Client: The target is a DUF1876 domain-containing protein from Actinomycetota: MMKAHFTGQTRDGRTVTWERGEWSGDPTLVRQADALRRDDDSMRGIATAIAAVVGADGQVSEALRQALDGD

The starting antibody Fv is: VH: QVQLVESGGGLVKPGGSLRLSCAASGFTFSTFGMTWIRQAPGQGLEWVSYISRKGSKTYYADSVKGRFTISRDNAKNSLFLQMNSLRVEDTAVYYCARVYGNIYMDVWGQGTTVTVSS VL: DIQMTQSPSSLSASVGDRVTITCRASQSIGRSLNWYQQKPGKAPKLLIYAAFLLGSGVPSRFSGSGSGTDFTLTISSLQPEDFATYYCQQLVKDSPITFGQGTRLEIK

Predicted complex (target, then binder):
């Protein structure tokens, strides 16, 4: 199943995490990320959802960053 | 302050070449994909090319494939577009932009003008 | 390629009006849809991304909605600084990036 730990943090310190098929963190970020996950529930889709809700001014885990672009 | 500045535009005859540069500052350049977008006079936005953050993946619009080459030098915080075999229809303002997470283009340069005319 | 069609091509509205601009994709793009604002002589500025998320520093009078093929950009109370051309843009994996043709908004 899930082996990766994806987490992101907004500039103002709110967090959103996906681990073992479950969301945790800020309720608003979780709701928004889960809506975006429904478009693509692959690991790349989950990574994209977290990156989107934290935005370019936030920070994301290295595992998440690698899932986004495969580079 | 996050900034992108394009340079290298100019007037060139059909069949000629130009090399555009985009200088990045105020952010960690190597963590973003980069793209070139152009806009012909009085027209809308047209995507030209994309390069991934490490440069291992490049993509081109059909209209420029085989003629244009995107590249980057992460040590110099620089993005490039080599334009060969230029045509009148390549006349446009060329923008560079950084791409966040393959989701959106949040920082754009002010553009550099390329005019292809006999 | 994914074709993006905006409607209307242009419109005029008064300060304080609610304005809606639409964008249609030629195939489903989920929520991989962004909106940009461009003023004359300036580079485009990101407004909305992922169909509904507000870009940094963008006023809350701007909002986006939709998924699949039909999307809207709404300005809830038009301000004088909102006259510009608006573009939708798709960013679907492994597809060429494409923009809508633009919608010019003029203030009466």
């Amino acid at each position: 199943m899930m082996k990766a730990h994806f987490t992101g943090q907004t500039r103002d310190g709110r967090t959103v995490t996906w681990e073992r098929g479950e969301w945790s963190g800020d309720p608003t970020l979780v709701r928004q990320a889960d809506a975006l996950r429904r478009d693509d529930d692959s690991m790349r889709g989950i990574a994209t959802a977290i990156a989107a809700v934290v935005g370019a001014d936030g920070q994301v885990s290295e595992a998440l960053r690698q899932a986004l672009d495969g580079d | 302050q996050v900034q992108l500045v394009e340079s290298g535009g100019g007037l060139v005859k059909p069949g000629g070449s130009l090399r555009l540069s985009c200088a990045a500052s105020g952010f960690t350049f190597s963590t973003f994909g980069m793209t070139w977008i152009r806009q012909a006079p009085g027209q809308g936005l047209e995507w030209v090319s994309y390069i991934s953050r490490k440069g291992s993946k490049t993509y081109y619009a059909d209209s420029v494939k085989g003629r244009f080459t995107i590249s980057r030098d992460n040590a110099k915080n620089s993005l490039f577009l080599q334009m060969n075999s230029l045509r009148v229809e390549d006349t446009a303002v060329y923008y560079c932009a950084r791409v966040y997470g393959n989701i959106y283009m949040d920082v754009w340069g002010q553009g550099t003008t390329v005019t292809v005319s006999s | 390629d994914i074709q993006m069609t905006q409607s209307p091509s242009s419109l005029s509205a008064s300060v304080g009006d609610r304005v809606t601009i639409t964008c249609r994709a030629s195939q489903s793009i989920g929520r991989s849809l962004n909106w940009y604002q461009q003023k004359p002589g300036k580079a485009p500025k990101l407004l909305i991304y992922a169909a509904f998320l507000l870009g940094s520093g963008v006023p809350s009078r701007f909002s986006g909605s939709g998924s699949g093929t039909d999307f809207t950009l709404t300005i809830s109370s038009l301000q004088p600084e909102d006259f510009a051309t608006y573009y939708c843009q798709q960013l679907v994996k492994d597809s060429p990036i494409t923009f809508g043709q633009g919608t010019r908004l003029e203030i009466k």

Consultant: All structures and binding effects here are computed rather than measured, so they may be mistaken.

Client: Numbering each chain sequentially, what about heavy-chain K to F at position 54 with light-chain G to N at position 30?

Consultant: Predicted binding is essentially unchanged, so the parent stays. F54 keeps its backbone hydrogen bond to target D71 but loses the lysine's side-chain bond, while N30 settles against target D39.

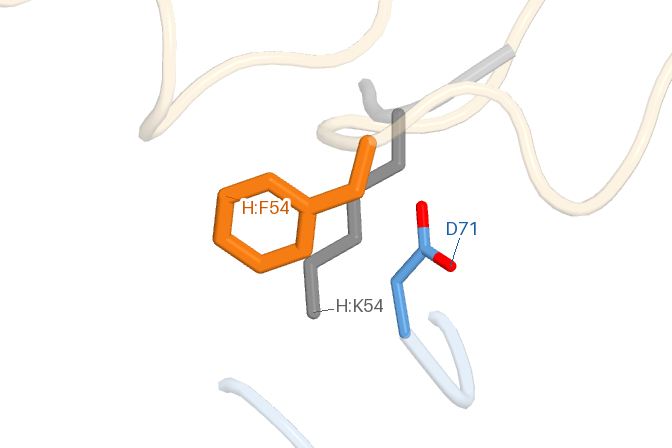
Heavy-chain K to F at position 54 beside target D71, with the old side chain gray, the new orange and the target blue. Here and below, any dashes link polar atoms that lie close in one sampled model; the text counts only contacts that most of the models share.

Client: Heavy-chain Y to Q at position 100 and N to D at position 102?

Consultant: This is predicted to weaken binding greatly. The parent's Y100 hydrogen-bonds to the target backbone at A51 and G55. The mutant cannot be placed reliably, so its contacts are unknown.

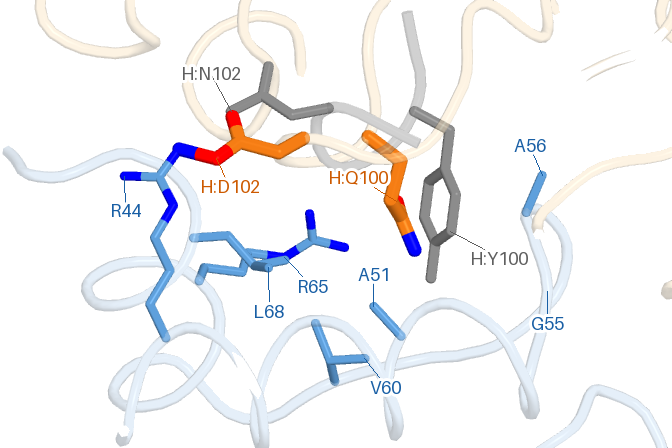
Heavy-chain Y to Q at position 100 and N to D at position 102, with target R44, A51 and G55.

Client: Light-chain Y to R at position 49 and F to A at position 52?

Consultant: Predicted binding holds level. R49 bonds to the backbone of target V53 as well as A52, perhaps offsetting the phenylalanine's lost contact with target Q32 and L36.

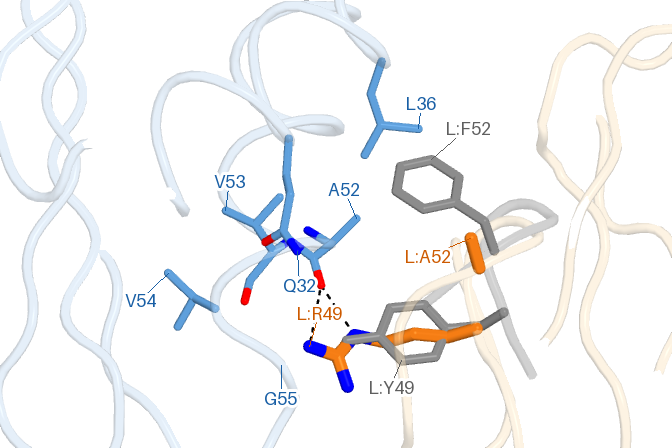
Light-chain Y to R at position 49 and F to A at position 52, with target Q32, L36, A52 and V53.

Client: Heavy-chain Y to G at position 100 with light-chain L to F at position 53?

Consultant: The pair is predicted to weaken binding. Glycine gives up the tyrosine's hydrogen bonds, while F53 trades target A52 for L36. Either could contribute.

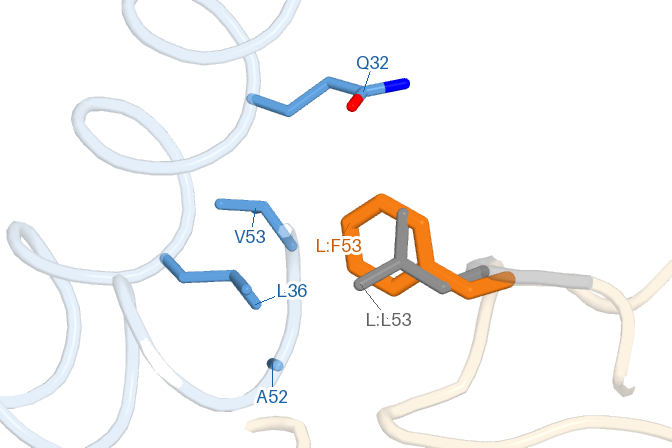
Light-chain L to F at position 53, with target Q32, L36 and V53.

Client: Heavy-chain K to R at position 54 and Y to N at position 100?

Consultant: Much weaker binding is predicted. R54 gains a salt bridge to target E62, but N100 touches only target A56, apparently too short to reach the tyrosine's bonding partners.

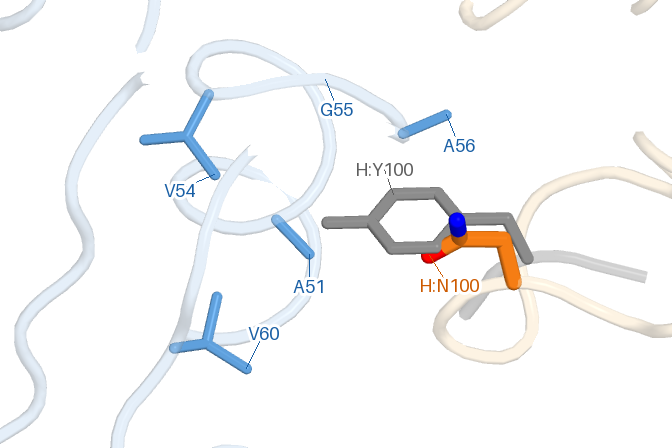
Heavy-chain Y to N at position 100, with target A51, G55 and A56.

Client: Heavy-chain S to M at position 52 with light-chain L to R at position 53?

Consultant: These are predicted to weaken binding. Methionine loses the serine's hydrogen bond to target D71, and arginine only grazes target Q32, A52 and V53, where leucine nestles.

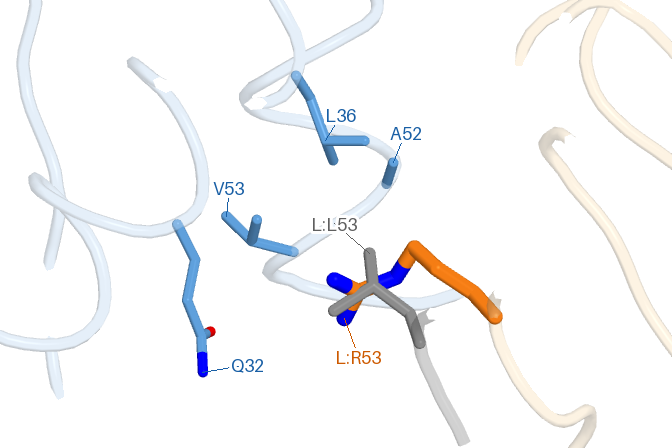
Light-chain L to R at position 53, with target Q32, A52 and V53.

Client: Heavy-chain G to E at position 33, with light-chain R to K at position 31 and K to Y at position 93?

Consultant: This mutant is predicted to strengthen binding and becomes the parent. Y93 replaces a positive charge beside target R44 with a hydrogen-bonding ring, and K31 keeps the salt bridge to target D39. That may outweigh placing E33 near the like-charged target D69, though no substitution is isolated.

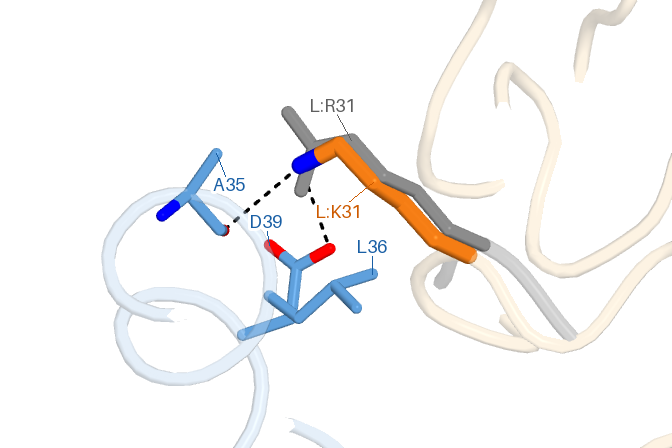
Light-chain R to K at position 31, with target A35, L36 and D39.

Client: Heavy-chain T to E at position 31 and G to F at position 101?

Consultant: Together they are predicted to strengthen binding greatly, and both enter the parent. Where glycine hardly reaches the target, F101 lies against A51, V60, R65 and L68. E31 loses a backbone bond to target R65, so covering that largely nonpolar patch is the likelier cause.

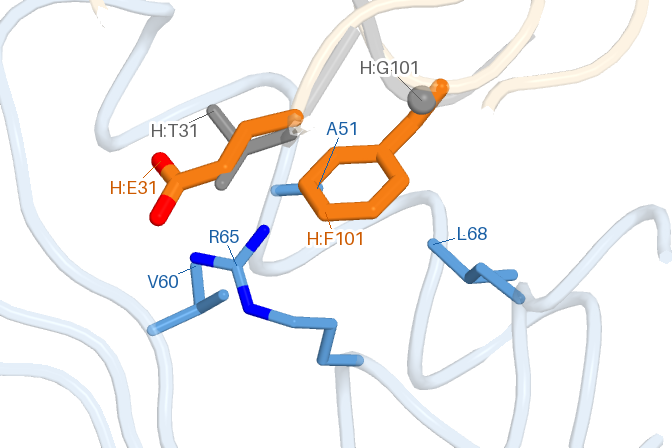
Heavy-chain G to F at position 101 and T to E at position 31, with target A51, V60, R65 and L68.

Client: Heavy-chain F to L at position 101, Y to F at position 104 and D to K at position 106?

Consultant: Binding is predicted to weaken sharply. L101 retains only target L68, F104 loses a hydrogen bond to target A56, and K106 reverses a charge without finding a partner.

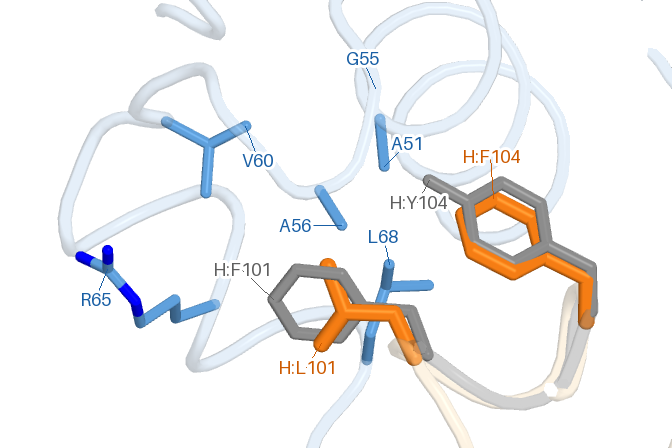
Heavy-chain F to L at position 101 and Y to F at position 104, with target A56 and L68.

Client: Heavy-chain Y to F at position 100 and I to V at position 103?

Consultant: The prediction is weaker binding. F100 preserves the ring contacts but has no hydroxyl for the target backbone, and the smaller V103 loses target T48 and A51. Both may matter.

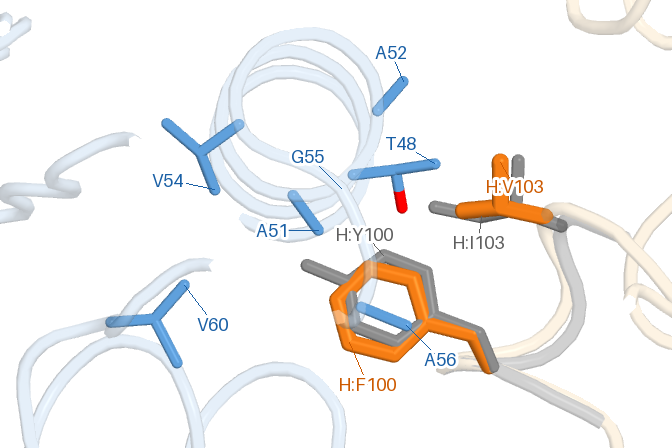
Heavy-chain Y to F at position 100 and I to V at position 103, with target T48, A51 and G55.

Client: Heavy-chain Y to R at position 100 with light-chain L to I at position 53?

Consultant: This is predicted to weaken binding substantially. R100 bonds to the target backbone at G58 instead of A51 and G55, and brings positive charge near target R65. I53 loses target Q32.

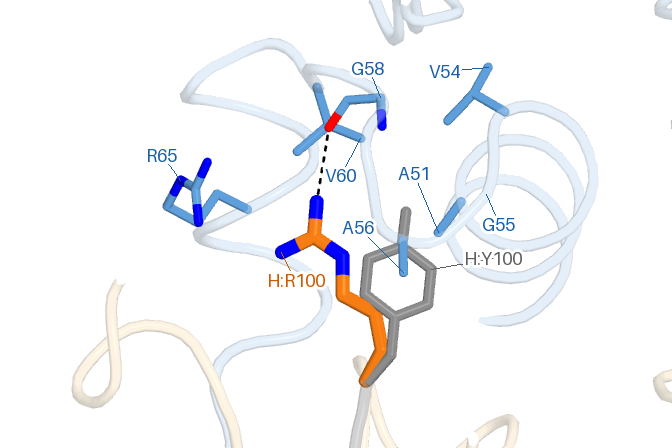
Heavy-chain Y to R at position 100, with target A56, G58 and R65.

Client: Heavy-chain F to L at position 101 with light-chain S to L at position 56?

Consultant: Binding is predicted to weaken. Light-chain position 56 only brushes target D57 either way, which points to L101 losing target A51, V60 and R65.

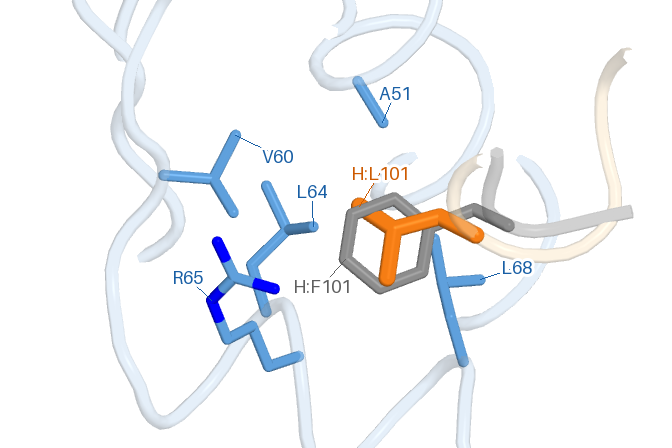
Heavy-chain F to L at position 101, with target A51, V60, R65 and L68.

Client: Heavy-chain Y to F at position 104 with light-chain I to V at position 29?

Consultant: No real change in binding is predicted. F104 still rests on target A56 without the hydrogen bond, suggesting that this hydroxyl is dispensable. Light-chain position 29 makes no lasting target contact.

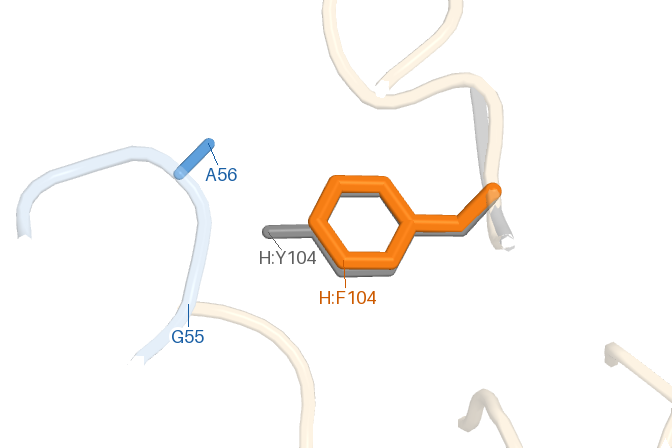
Heavy-chain Y to F at position 104, with target G55 and A56.

Client: Heavy-chain N to G at position 102 and Y to F at position 104?

Consultant: Predicted binding stays about the same. Neither residue at position 102 engages the target, and F104 again keeps its ring on target A56.

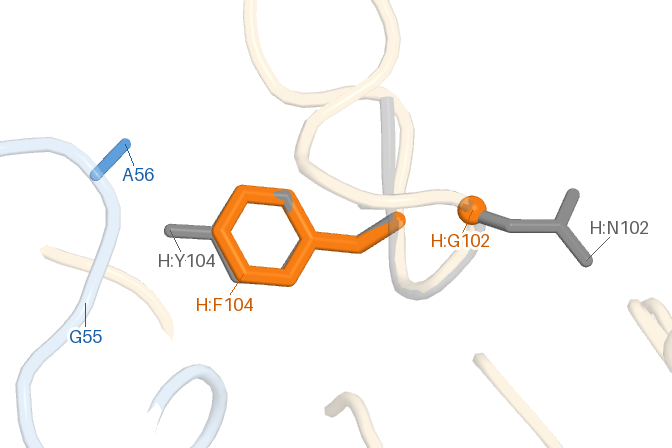
Heavy-chain N to G at position 102 and Y to F at position 104, with target G55 and A56.

Client: Heavy-chain E to Q at position 31 and K to Y at position 54?

Consultant: The mutant is predicted to bind much like the parent, which stays. Q31 still skims target R65, and Y54 bonds to target D71 through its backbone, as lysine does.

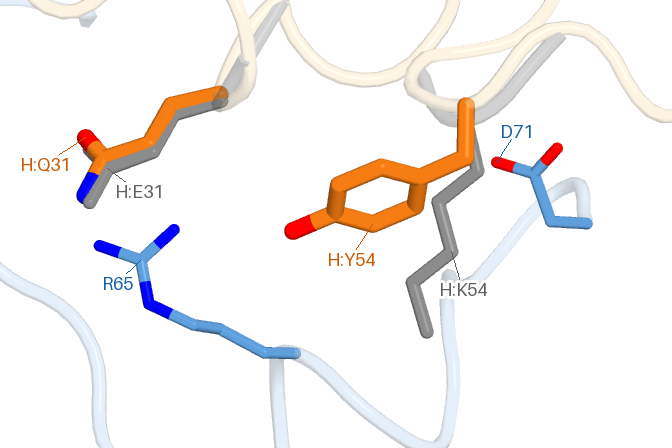
Heavy-chain E to Q at position 31 and K to Y at position 54, with target R65 and D71.

Client: Heavy-chain F to E at position 101, with light-chain Y to T at position 49 and S to K at position 56?

Consultant: These are predicted to weaken binding. E101 loses target V60 and R65, and T49 loses target A52. A new salt bridge from K56 to target D57 apparently cannot compensate.

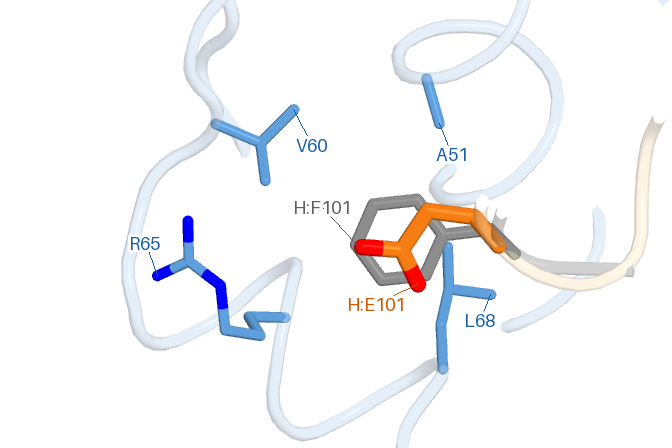
Heavy-chain F to E at position 101, with target A51, V60, R65 and L68.

Client: Heavy-chain F to V at position 101 and I to E at position 103, with light-chain K to H at position 31?

Consultant: Predicted binding weakens steeply. V101 covers less of the patch, E103 loses target A51 and A52, and H31 exchanges the salt bridge to target D39 for hydrogen bonds. Their effects cannot be separated.

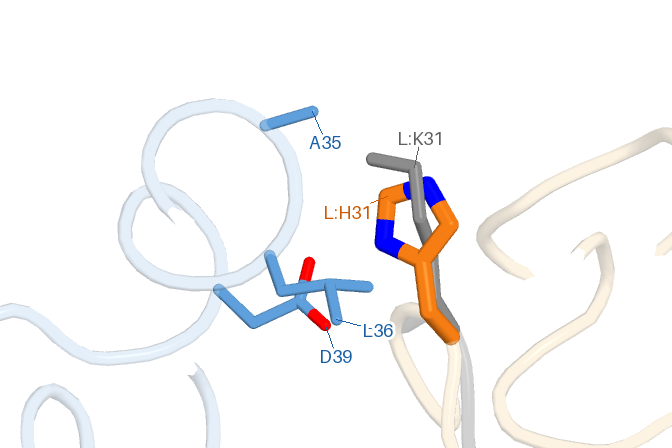
Light-chain K to H at position 31, with target A35, L36 and D39.

Client: Heavy-chain S to T at position 56 and Y to A at position 100, with light-chain Y to L at position 93?

Consultant: This is predicted to weaken binding greatly. T56 keeps a hydrogen bond to target D71, though less contact, and L93 still meets target R44. The main cost is probably A100 losing target A51 and G55.

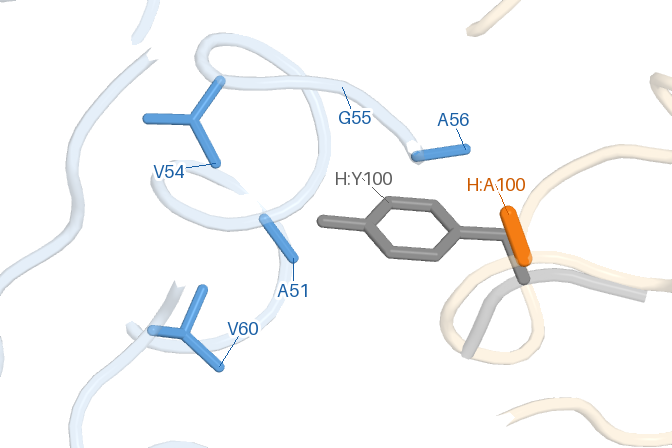
Heavy-chain Y to A at position 100, with target A51, G55 and A56.

Client: Which design comes out best?

Consultant: The current parent, predicted to bind far more strongly than the start. It carries heavy-chain E31, E33 and F101 with light-chain K31 and Y93: VH: QVQLVESGGGLVKPGGSLRLSCAASGFTFSEFEMTWIRQAPGQGLEWVSYISRKGSKTYYADSVKGRFTISRDNAKNSLFLQMNSLRVEDTAVYYCARVYFNIYMDVWGQGTTVTVSS VL: DIQMTQSPSSLSASVGDRVTITCRASQSIGKSLNWYQQKPGKAPKLLIYAAFLLGSGVPSRFSGSGSGTDFTLTISSLQPEDFATYYCQQLVYDSPITFGQGTRLEIK

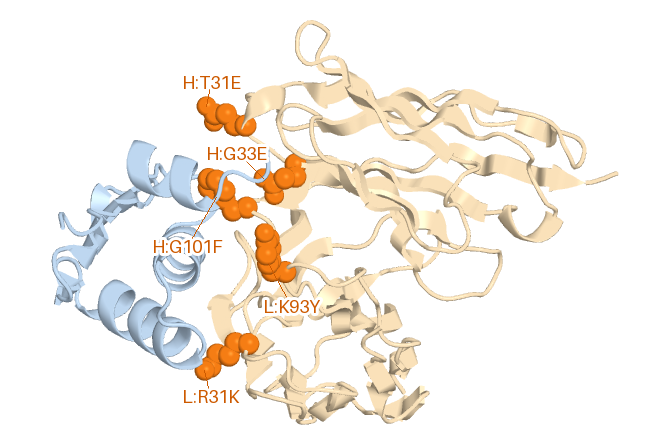
The final complex, with the target pale blue, the binder pale orange and substituted side chains as orange spheres.

Client: What does this target want from a binder?

Consultant: The predictions favor neighboring heavy-chain aromatics: Y100 bonding to the target backbone at A51 and G55, and F101 covering target A51, V60, R65 and L68, with nonpolar I103 alongside. Around them, they favor small polar heavy-chain S52 and S56 at target D71, positive light-chain K31 at target D39, nonpolar light-chain L53 at target V53, and light-chain Y93 at target R44, although these preferences are inferred from combined substitutions.

Heavy-chain position 54 appears tolerant, and position 104 does without its hydroxyl. Avoid shrinking or charging heavy-chain positions 100, 101 and 103: every such mutant is predicted to weaken binding, even with a new salt bridge elsewhere.